Our target is the PaaX-like C-terminal domain-containing protein from Streptomyces.

Here is its sequence: MPTVNESHVRRWGRLFATVAVLRSLADPGEPLPDADAFTGKFVPAQRIDDLKSNPYDALLRARTRDDARWKAATAVFRSLPDLLERGPLPPTGTLGDDRRPDFVAGYEAQLAEFKEDFADLLP

And here is the starting minibinder: MESAYERLRRHLREGEGTLYELIEANKEEVLASLRQYYSEEEAREIYEEGLEYAKNYKEDIVESYR

Structure prediction before any mutation:
């Protein structure tokens, strides 16, 4: 994969945030990724996969917590179609260090949007 | 390797799924994933209860899938 569009890299960061938030809604003790999550050799597809968060599993587990988490998880799940349809899926190759800031910016932007709506449910 | 997100993308492009339909179409994968956290019996109960919630969820998740 010789070229990665910067808007695609930012979108992958938004996807990472979405998956992380779904996991956090399903497991109230689960911390959200911090700066350390973006250090070292960075493979976007692997980082998302390492969250081990099946989106359906997360929805169903969130429901077992309470109704507020069910509603938040369904709202967050609704972000997935747009994030998955607007271009290529996250690559299985290493992301260059010069592109990582775009990934982190996408992550932070998406997380901020979710925290605006669901702050009391997220760490 | 094929991920849950690649499968979700394919279902979205087919334009057929309500939340209920999406969860039902992925039953075996969802049960397998839940069994990482729960006994088989608990996973099945959680799945069935969750499917009932999704059945009553009238919000259009599929509408924006394209």

None of these binders has been made or tested, so every structure and every effect on binding is a prediction.

We begin with four mutations in the binder: A4→Y, V30→T, Y57→E and D60→Y. On the target, the old residues touch P55, Y56, T74 and, only faintly, R78, in that order. Together the mutations are predicted to strengthen binding, and this variant becomes our working design. The binder's Y4 now covers target N54 as well as P55, and its T30 stays on target Y56. Target R78 gains a salt bridge from binder E57 and a backbone hydrogen bond with binder Y60. Any of these changes might contribute.

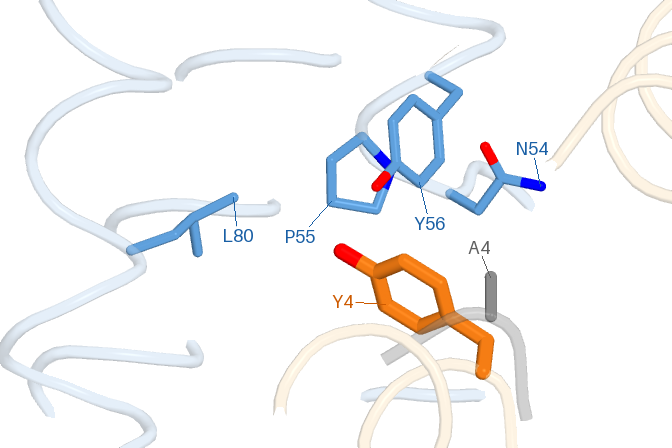
A4→Y, with the old side chain gray, the new one orange, and target N54, P55, Y56 and L80 blue. In every panel, a dashed line is a polar contact in that particular model; the text goes by what most predictions agree on, which may be fewer bonds.

Next come Y5→F, G17→S and Y53→K. The binder's Y5 lies against target V19, I48 and L84, its G17 has no lasting contact, and its Y53 rests on target R63 and W70. Adding these should make predicted binding tighter, and all three join the working design. Binder F5 now also reaches target L15, L89 and P90, a greasy pocket that plausibly prefers a ring without a hydroxyl. Binder K53 keeps the old contacts and adds a salt bridge to target D67, while S17 in the binder's loop stays free. Target R78 switches partners, from binder E57 to E59. We cannot divide the credit here.

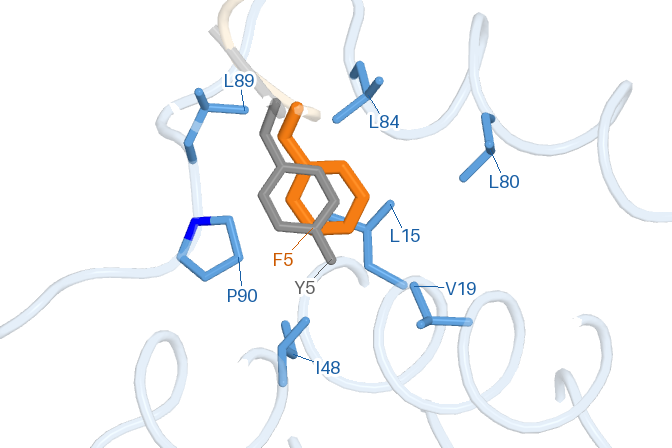
Y5→F among target L15, V19, I48, L84, L89 and P90.

Now consider Y4→A, T30→I, K53→W and E57→Y. The first two positions touch target S53, P55 and Y56; the others work around target R63, D67 and W70. If these mutations are made, predicted binding is far poorer. No reliable bound structure emerges, so we can only suspect that losing the ring at position 4 or the charge at 53 matters.

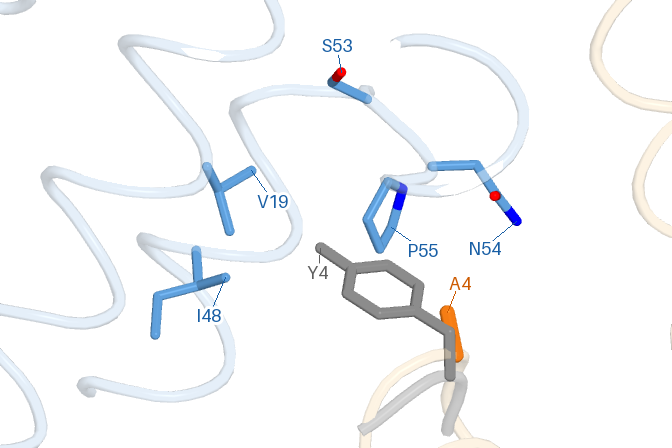
Y4→A beside target S53, N54 and P55.

Take a single mutation, Y37→K, in the binder's second helix, where the tyrosine lies against target R61 and hydrogen bonds to it. This leaves predicted binding essentially unchanged, so we keep the tyrosine. The lysine forms a salt bridge with target D57 but also sits near the positive R61, and attraction and repulsion may cancel.

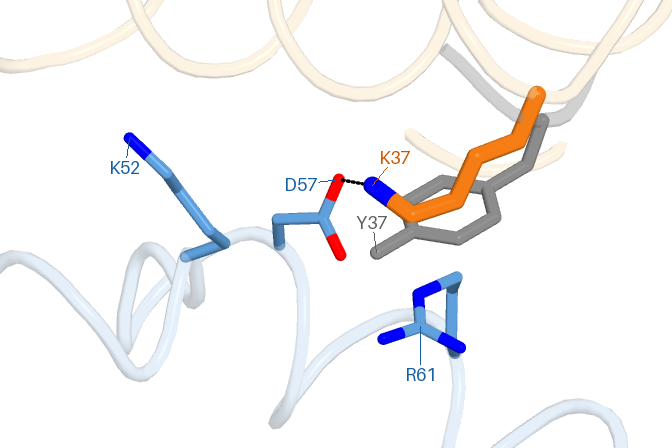
Y37→K with target K52, D57 and R61.

In the same helix, N26→M replaces an asparagine that both touches and hydrogen bonds to target Y56. Adding it should make little difference to modelled binding, and it is not kept. Methionine still leans on that ring without the hydrogen bond, which suggests the bond is dispensable.

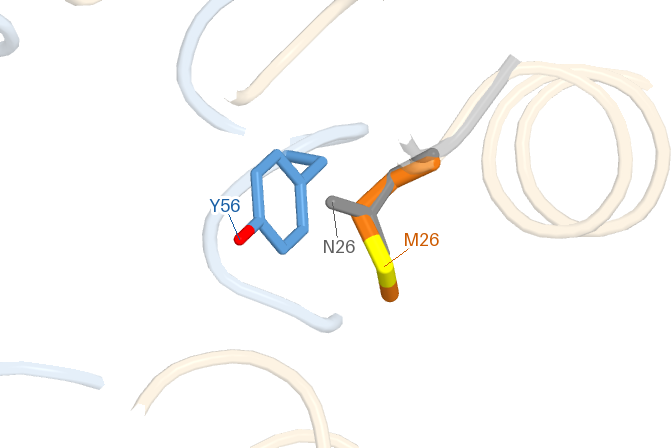
N26→M next to target Y56.

What about Y4→W, G50→Q and Y60→D? The binder's Y4 touches target P55 and hydrogen bonds to the S53 backbone, its G50 grazes target L60, R63 and W70, and its Y60 has a backbone hydrogen bond with target R78. With these made, binding is expected to be much poorer. The tryptophan lies on target V19, P55 and L80, while binder F5 loses target L15 and V19, so the larger ring may crowd its neighbor. But binder Q50 now presses on target L60 and R63, and binder D60 adds a charge while keeping its bond, so the blame is uncertain.

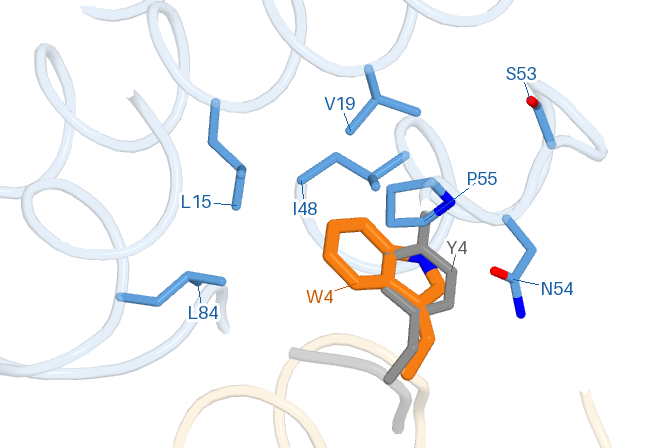
Y4→W near target L15, V19, S53 and P55.

With Y37→D, we replace the tyrosine on target R61 with an acid. The mutation leaves computed binding about where it was, and the working design stands. Aspartate does form a salt bridge with R61, but that may only repay the loss of the ring and its hydrogen bond.

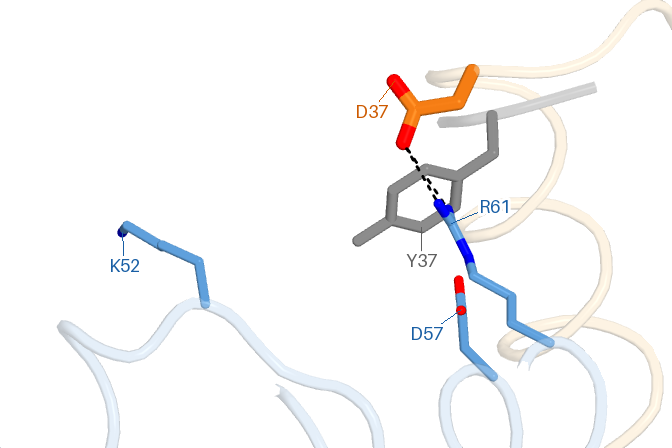
Y37→D with target K52, D57 and R61.

Y37→T swaps that same partner of target R61 for a short, neutral side chain. Adding it should make predicted binding hardly any different, and again we keep tyrosine. Threonine has no persistent contact with the target, so this position probably contributes little.

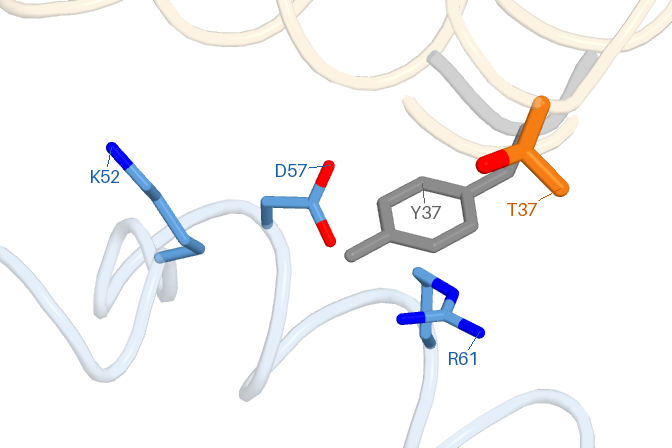
Y37→T with target K52, D57 and R61.

The next variant combines Y4→A, R9→L, L34→K and Y37→W. The binder's Y4 meets target S53 and P55, and its R9 hydrogen bonds to the target backbone at L84 and G87 while touching L89. The other two both contact target R61, the leucine reaching D57 as well. If all four are made, modelled binding is far poorer. Binder A4 touches target Y56, L9 touches target L84 and E85, K34 pairs with target D57, and W37 finds no steady partner. The first helix loses hydrogen bonds to the target backbone, a plausible part of the cost.

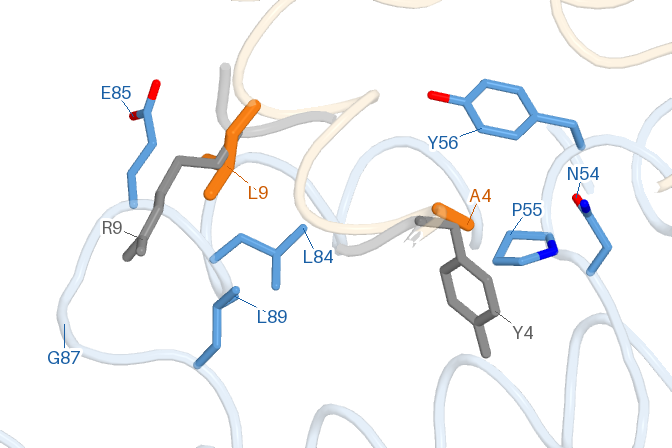
R9→L and Y4→A with target P55, Y56, L84, E85 and G87.

In the binder's third helix, I46→L reshapes a side chain resting on target L60 and T64. It leaves predicted binding roughly unchanged and is not carried forward. Leucine keeps T64 but lets go of L60, while binder L22 settles against target Y56. The site seems to tolerate a similar hydrophobic residue.

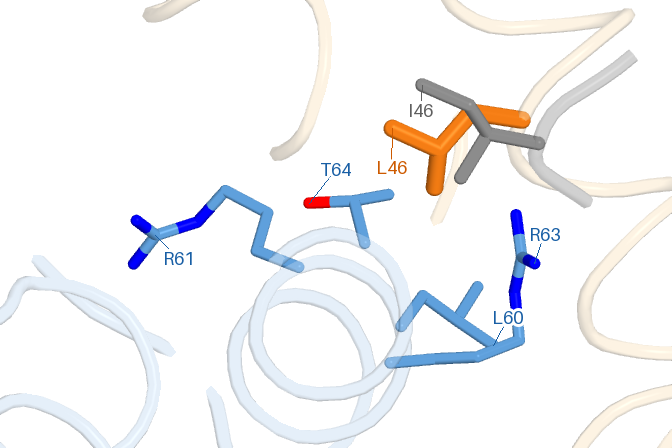
I46→L beside target L60, R61, R63 and T64.

Now take L22→E, I23→T, I46→R and E59→Y. The first two only brush the target around Y56, the third sits on target L60 and T64, and the fourth pairs with target R78. Adding this set should make predicted binding much weaker. The variant cannot be placed on the target with any certainty. Putting charges at hydrophobic positions could disturb the binder's own fold as well as the interface, and a salt bridge is removed too.

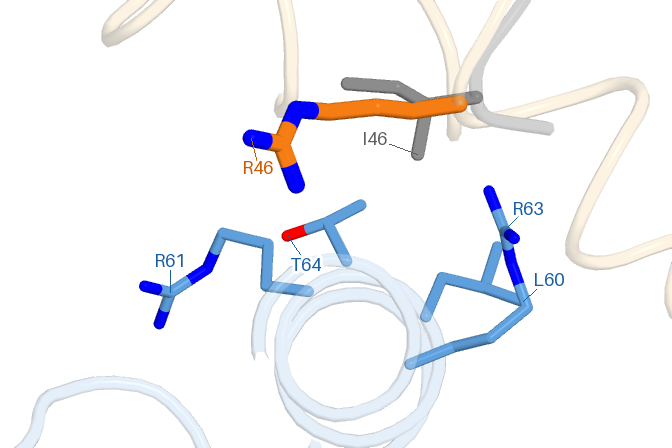
I46→R near target L60, R61, R63 and T64, with the variant overlaid on the working design's pose.

R9→L, L12→E and N26→W alter three contacts: with the target backbone at L84 and G87, with target P81, and with target Y56. If they are made, binding is expected to be far poorer. There is no trustworthy complex to inspect. Leucine cannot supply arginine's hydrogen bonds, and glutamate is an awkward partner for proline's nonpolar ring, but these remain guesses.

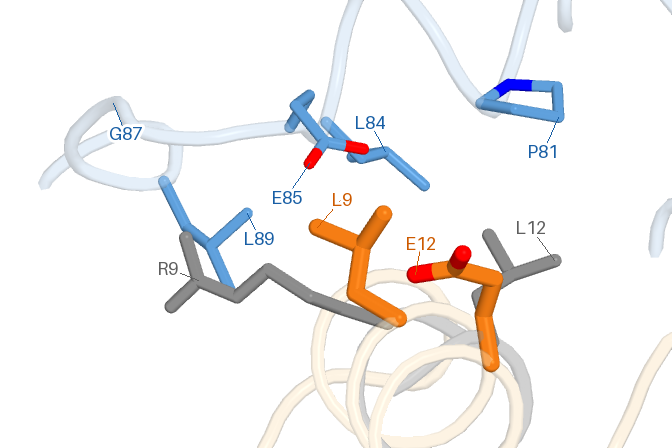
R9→L and L12→E near target P81, L84, G87 and L89, superimposed on the working design's pose.

Next we have L8→V, L19→R, E49→V and V62→L. The binder's L8 touches target F77, L80 and L84, and its L19 touches target L59, W70 and F77. Its E49 pairs with target R63, and its V62 meets target P81. The combination greatly weakens predicted binding. Binder V8 now touches target Y56 and L84, V49 touches target R63 without a salt bridge, and L62 loses contact. Binder R19 lies among target L59, T74 and F77, and a charge in that largely oily patch may be one of several penalties.

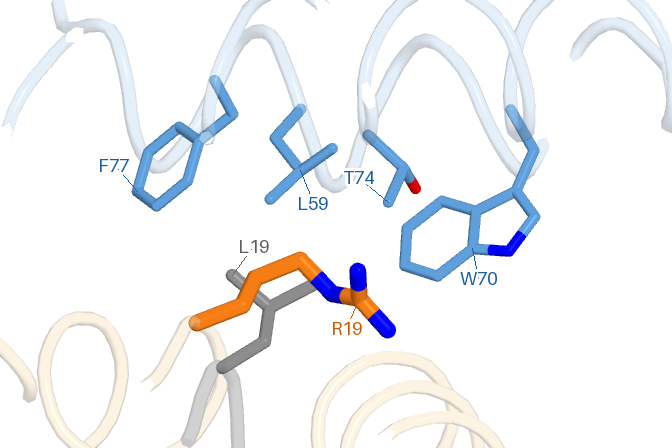
L19→R among target L59, W70, T74 and F77.

Here is K53→W on its own. Recall that this lysine lies along target R63 and W70 and pairs with target D67. Adding the mutation should make modelled binding far weaker. Tryptophan still touches R63 and W70, but the salt bridge is gone, as is the hydrogen bond from binder E57 to target W70. Apparently a big ring cannot substitute for those polar links.

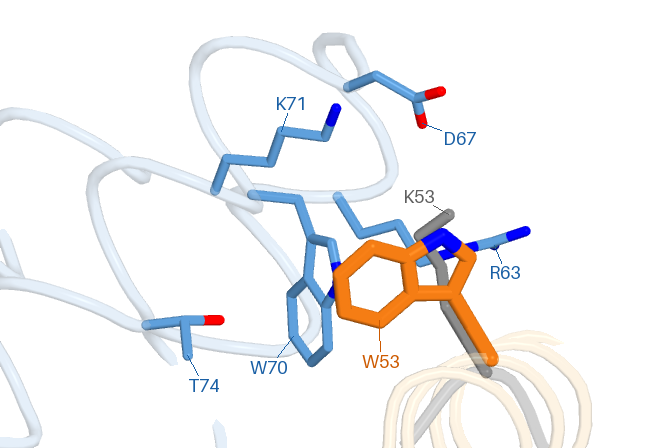
K53→W with target R63, D67 and W70.

Consider R9→Y, S33→A, K53→R and E57→F. Each old residue makes polar links to the target: to the L84 and G87 backbone, to D57, to D67 and to W70, respectively. If these are made, predicted binding is much poorer. Binder R53 retains the salt bridge but comes close to the like charge of target R63. The other three remain in contact without their hydrogen bonds, and binder F5 loses target L84, L89 and P90. The damage may well be shared.

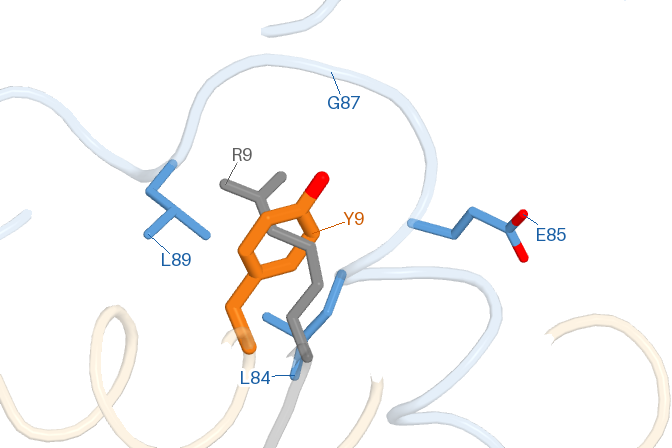
R9→Y beside target L84, E85, G87 and L89.

T30→Y changes one residue in the binder's second helix, the threonine lying against target Y56. It sharply weakens predicted binding, leaving no dependable bound arrangement. Valine and threonine both fit here, so the likeliest reading is that a tyrosine has no room.

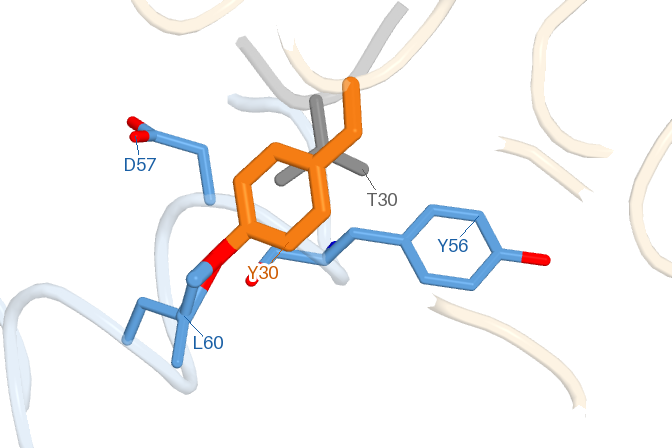
T30→Y near target Y56, D57 and L60.

Then come Y38→Q, E49→Q, K53→N and E57→H. In order, the old residues touch target R61, pair with target R63, pair with target D67 and hydrogen bond to target W70. Adding these should make computed binding weaker. Binder Q38 and H57 hold no steady contact, and its Q49 only skims target R63, which binder N53 still touches. Both salt bridges vanish, suggesting that polarity alone does not replace charge here.

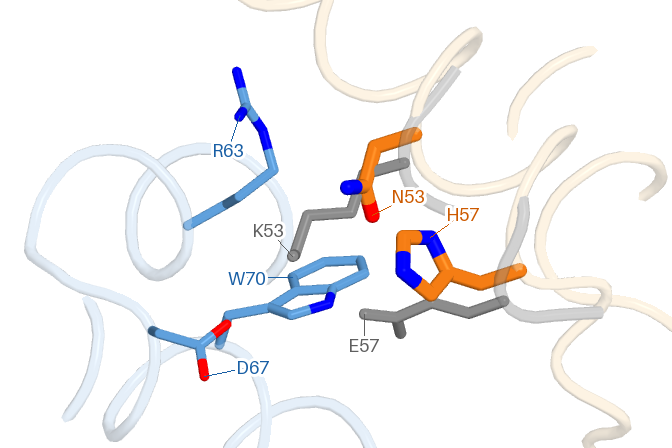
K53→N and E57→H with target R63, D67 and W70.

N26→I, L34→W and Y37→K all lie in the binder's second helix, where the old residues contact target Y56, D57 and R61. With these made, binding is expected to be far poorer, and no convincing complex forms. Lysine at 37 is tolerated alone, as is methionine at 26, so suspicion falls on the bulky tryptophan, though this variant does not isolate it.

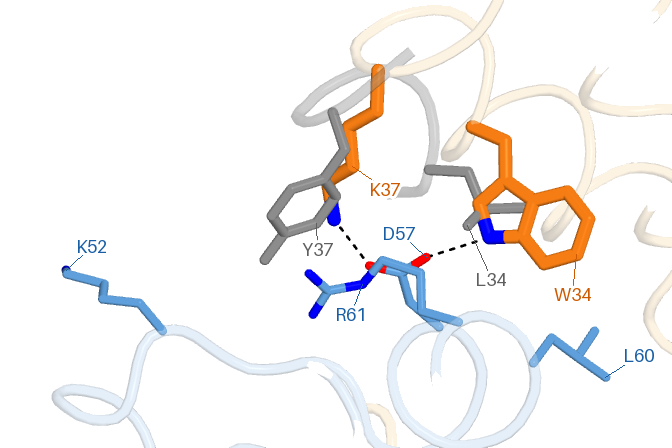
L34→W and Y37→K near target K52, D57, L60 and R61.

Back in the binder's first helix, L12→V shortens a side chain that rests on target P81. The mutation is predicted to strengthen binding, and we keep it. Valine still touches P81, while binder L8 gains target Y56 and P81, and binder Y4 regains target N54. Perhaps the smaller residue lets the helix settle closer.

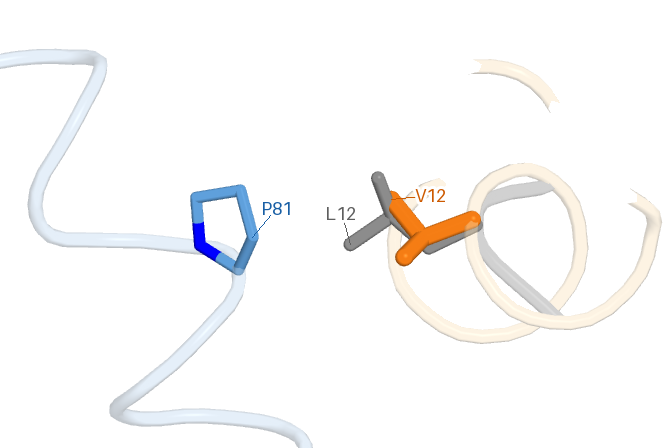
L12→V against target P81.

That variant is the best overall, predicted to bind far better than the starting binder. It carries A4→Y, Y5→F, L12→V, G17→S, V30→T, Y53→K, Y57→E and D60→Y.

Here is its sequence: MESYFERLRRHVREGESTLYELIEANKEETLASLRQYYSEEEAREIYEEGLEKAKNEKEYIVESYR

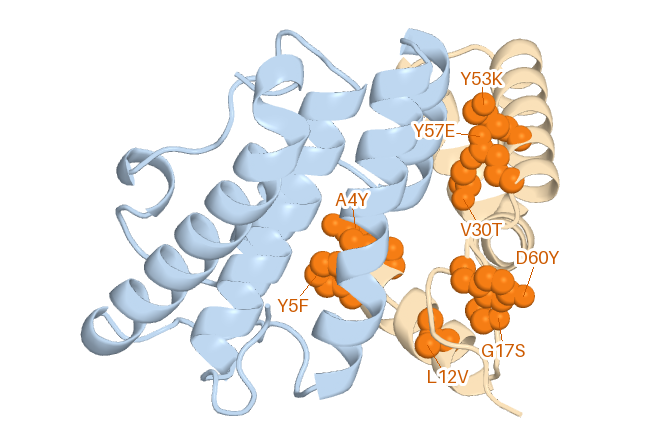
The whole final complex, with the target pale blue, the binder pale orange, and side chains that differ from the start as orange spheres.

So what does this target want? Along the binder's first helix, the predictions favor a close hydrophobic fit: tyrosine at 4 on target P55, phenylalanine at 5 in the pocket around target V19 and L84, leucine at 8, and a compact valine at 12 on target P81. Arginine at 9 adds hydrogen bonds to the target backbone. In the second helix, they favor leucines at 19 and 34 and a small residue at 30 against target Y56. Further along, they favor complementary charges: lysine at 53 for target D67, and glutamates at 49 and 59 for target R63 and R78.

The evidence is most direct at binder positions 12, 30 and 53, each changed alone; the other preferences rest on grouped mutations. Position 37 is permissive, while 26 accepts methionine and 46 accepts leucine. The predictions argue against bulky rings at 30 and 53, and more tentatively against tryptophan at 4 or 34, charges at hydrophobic contacts, and giving up the hydrogen bonds to the target's backbone.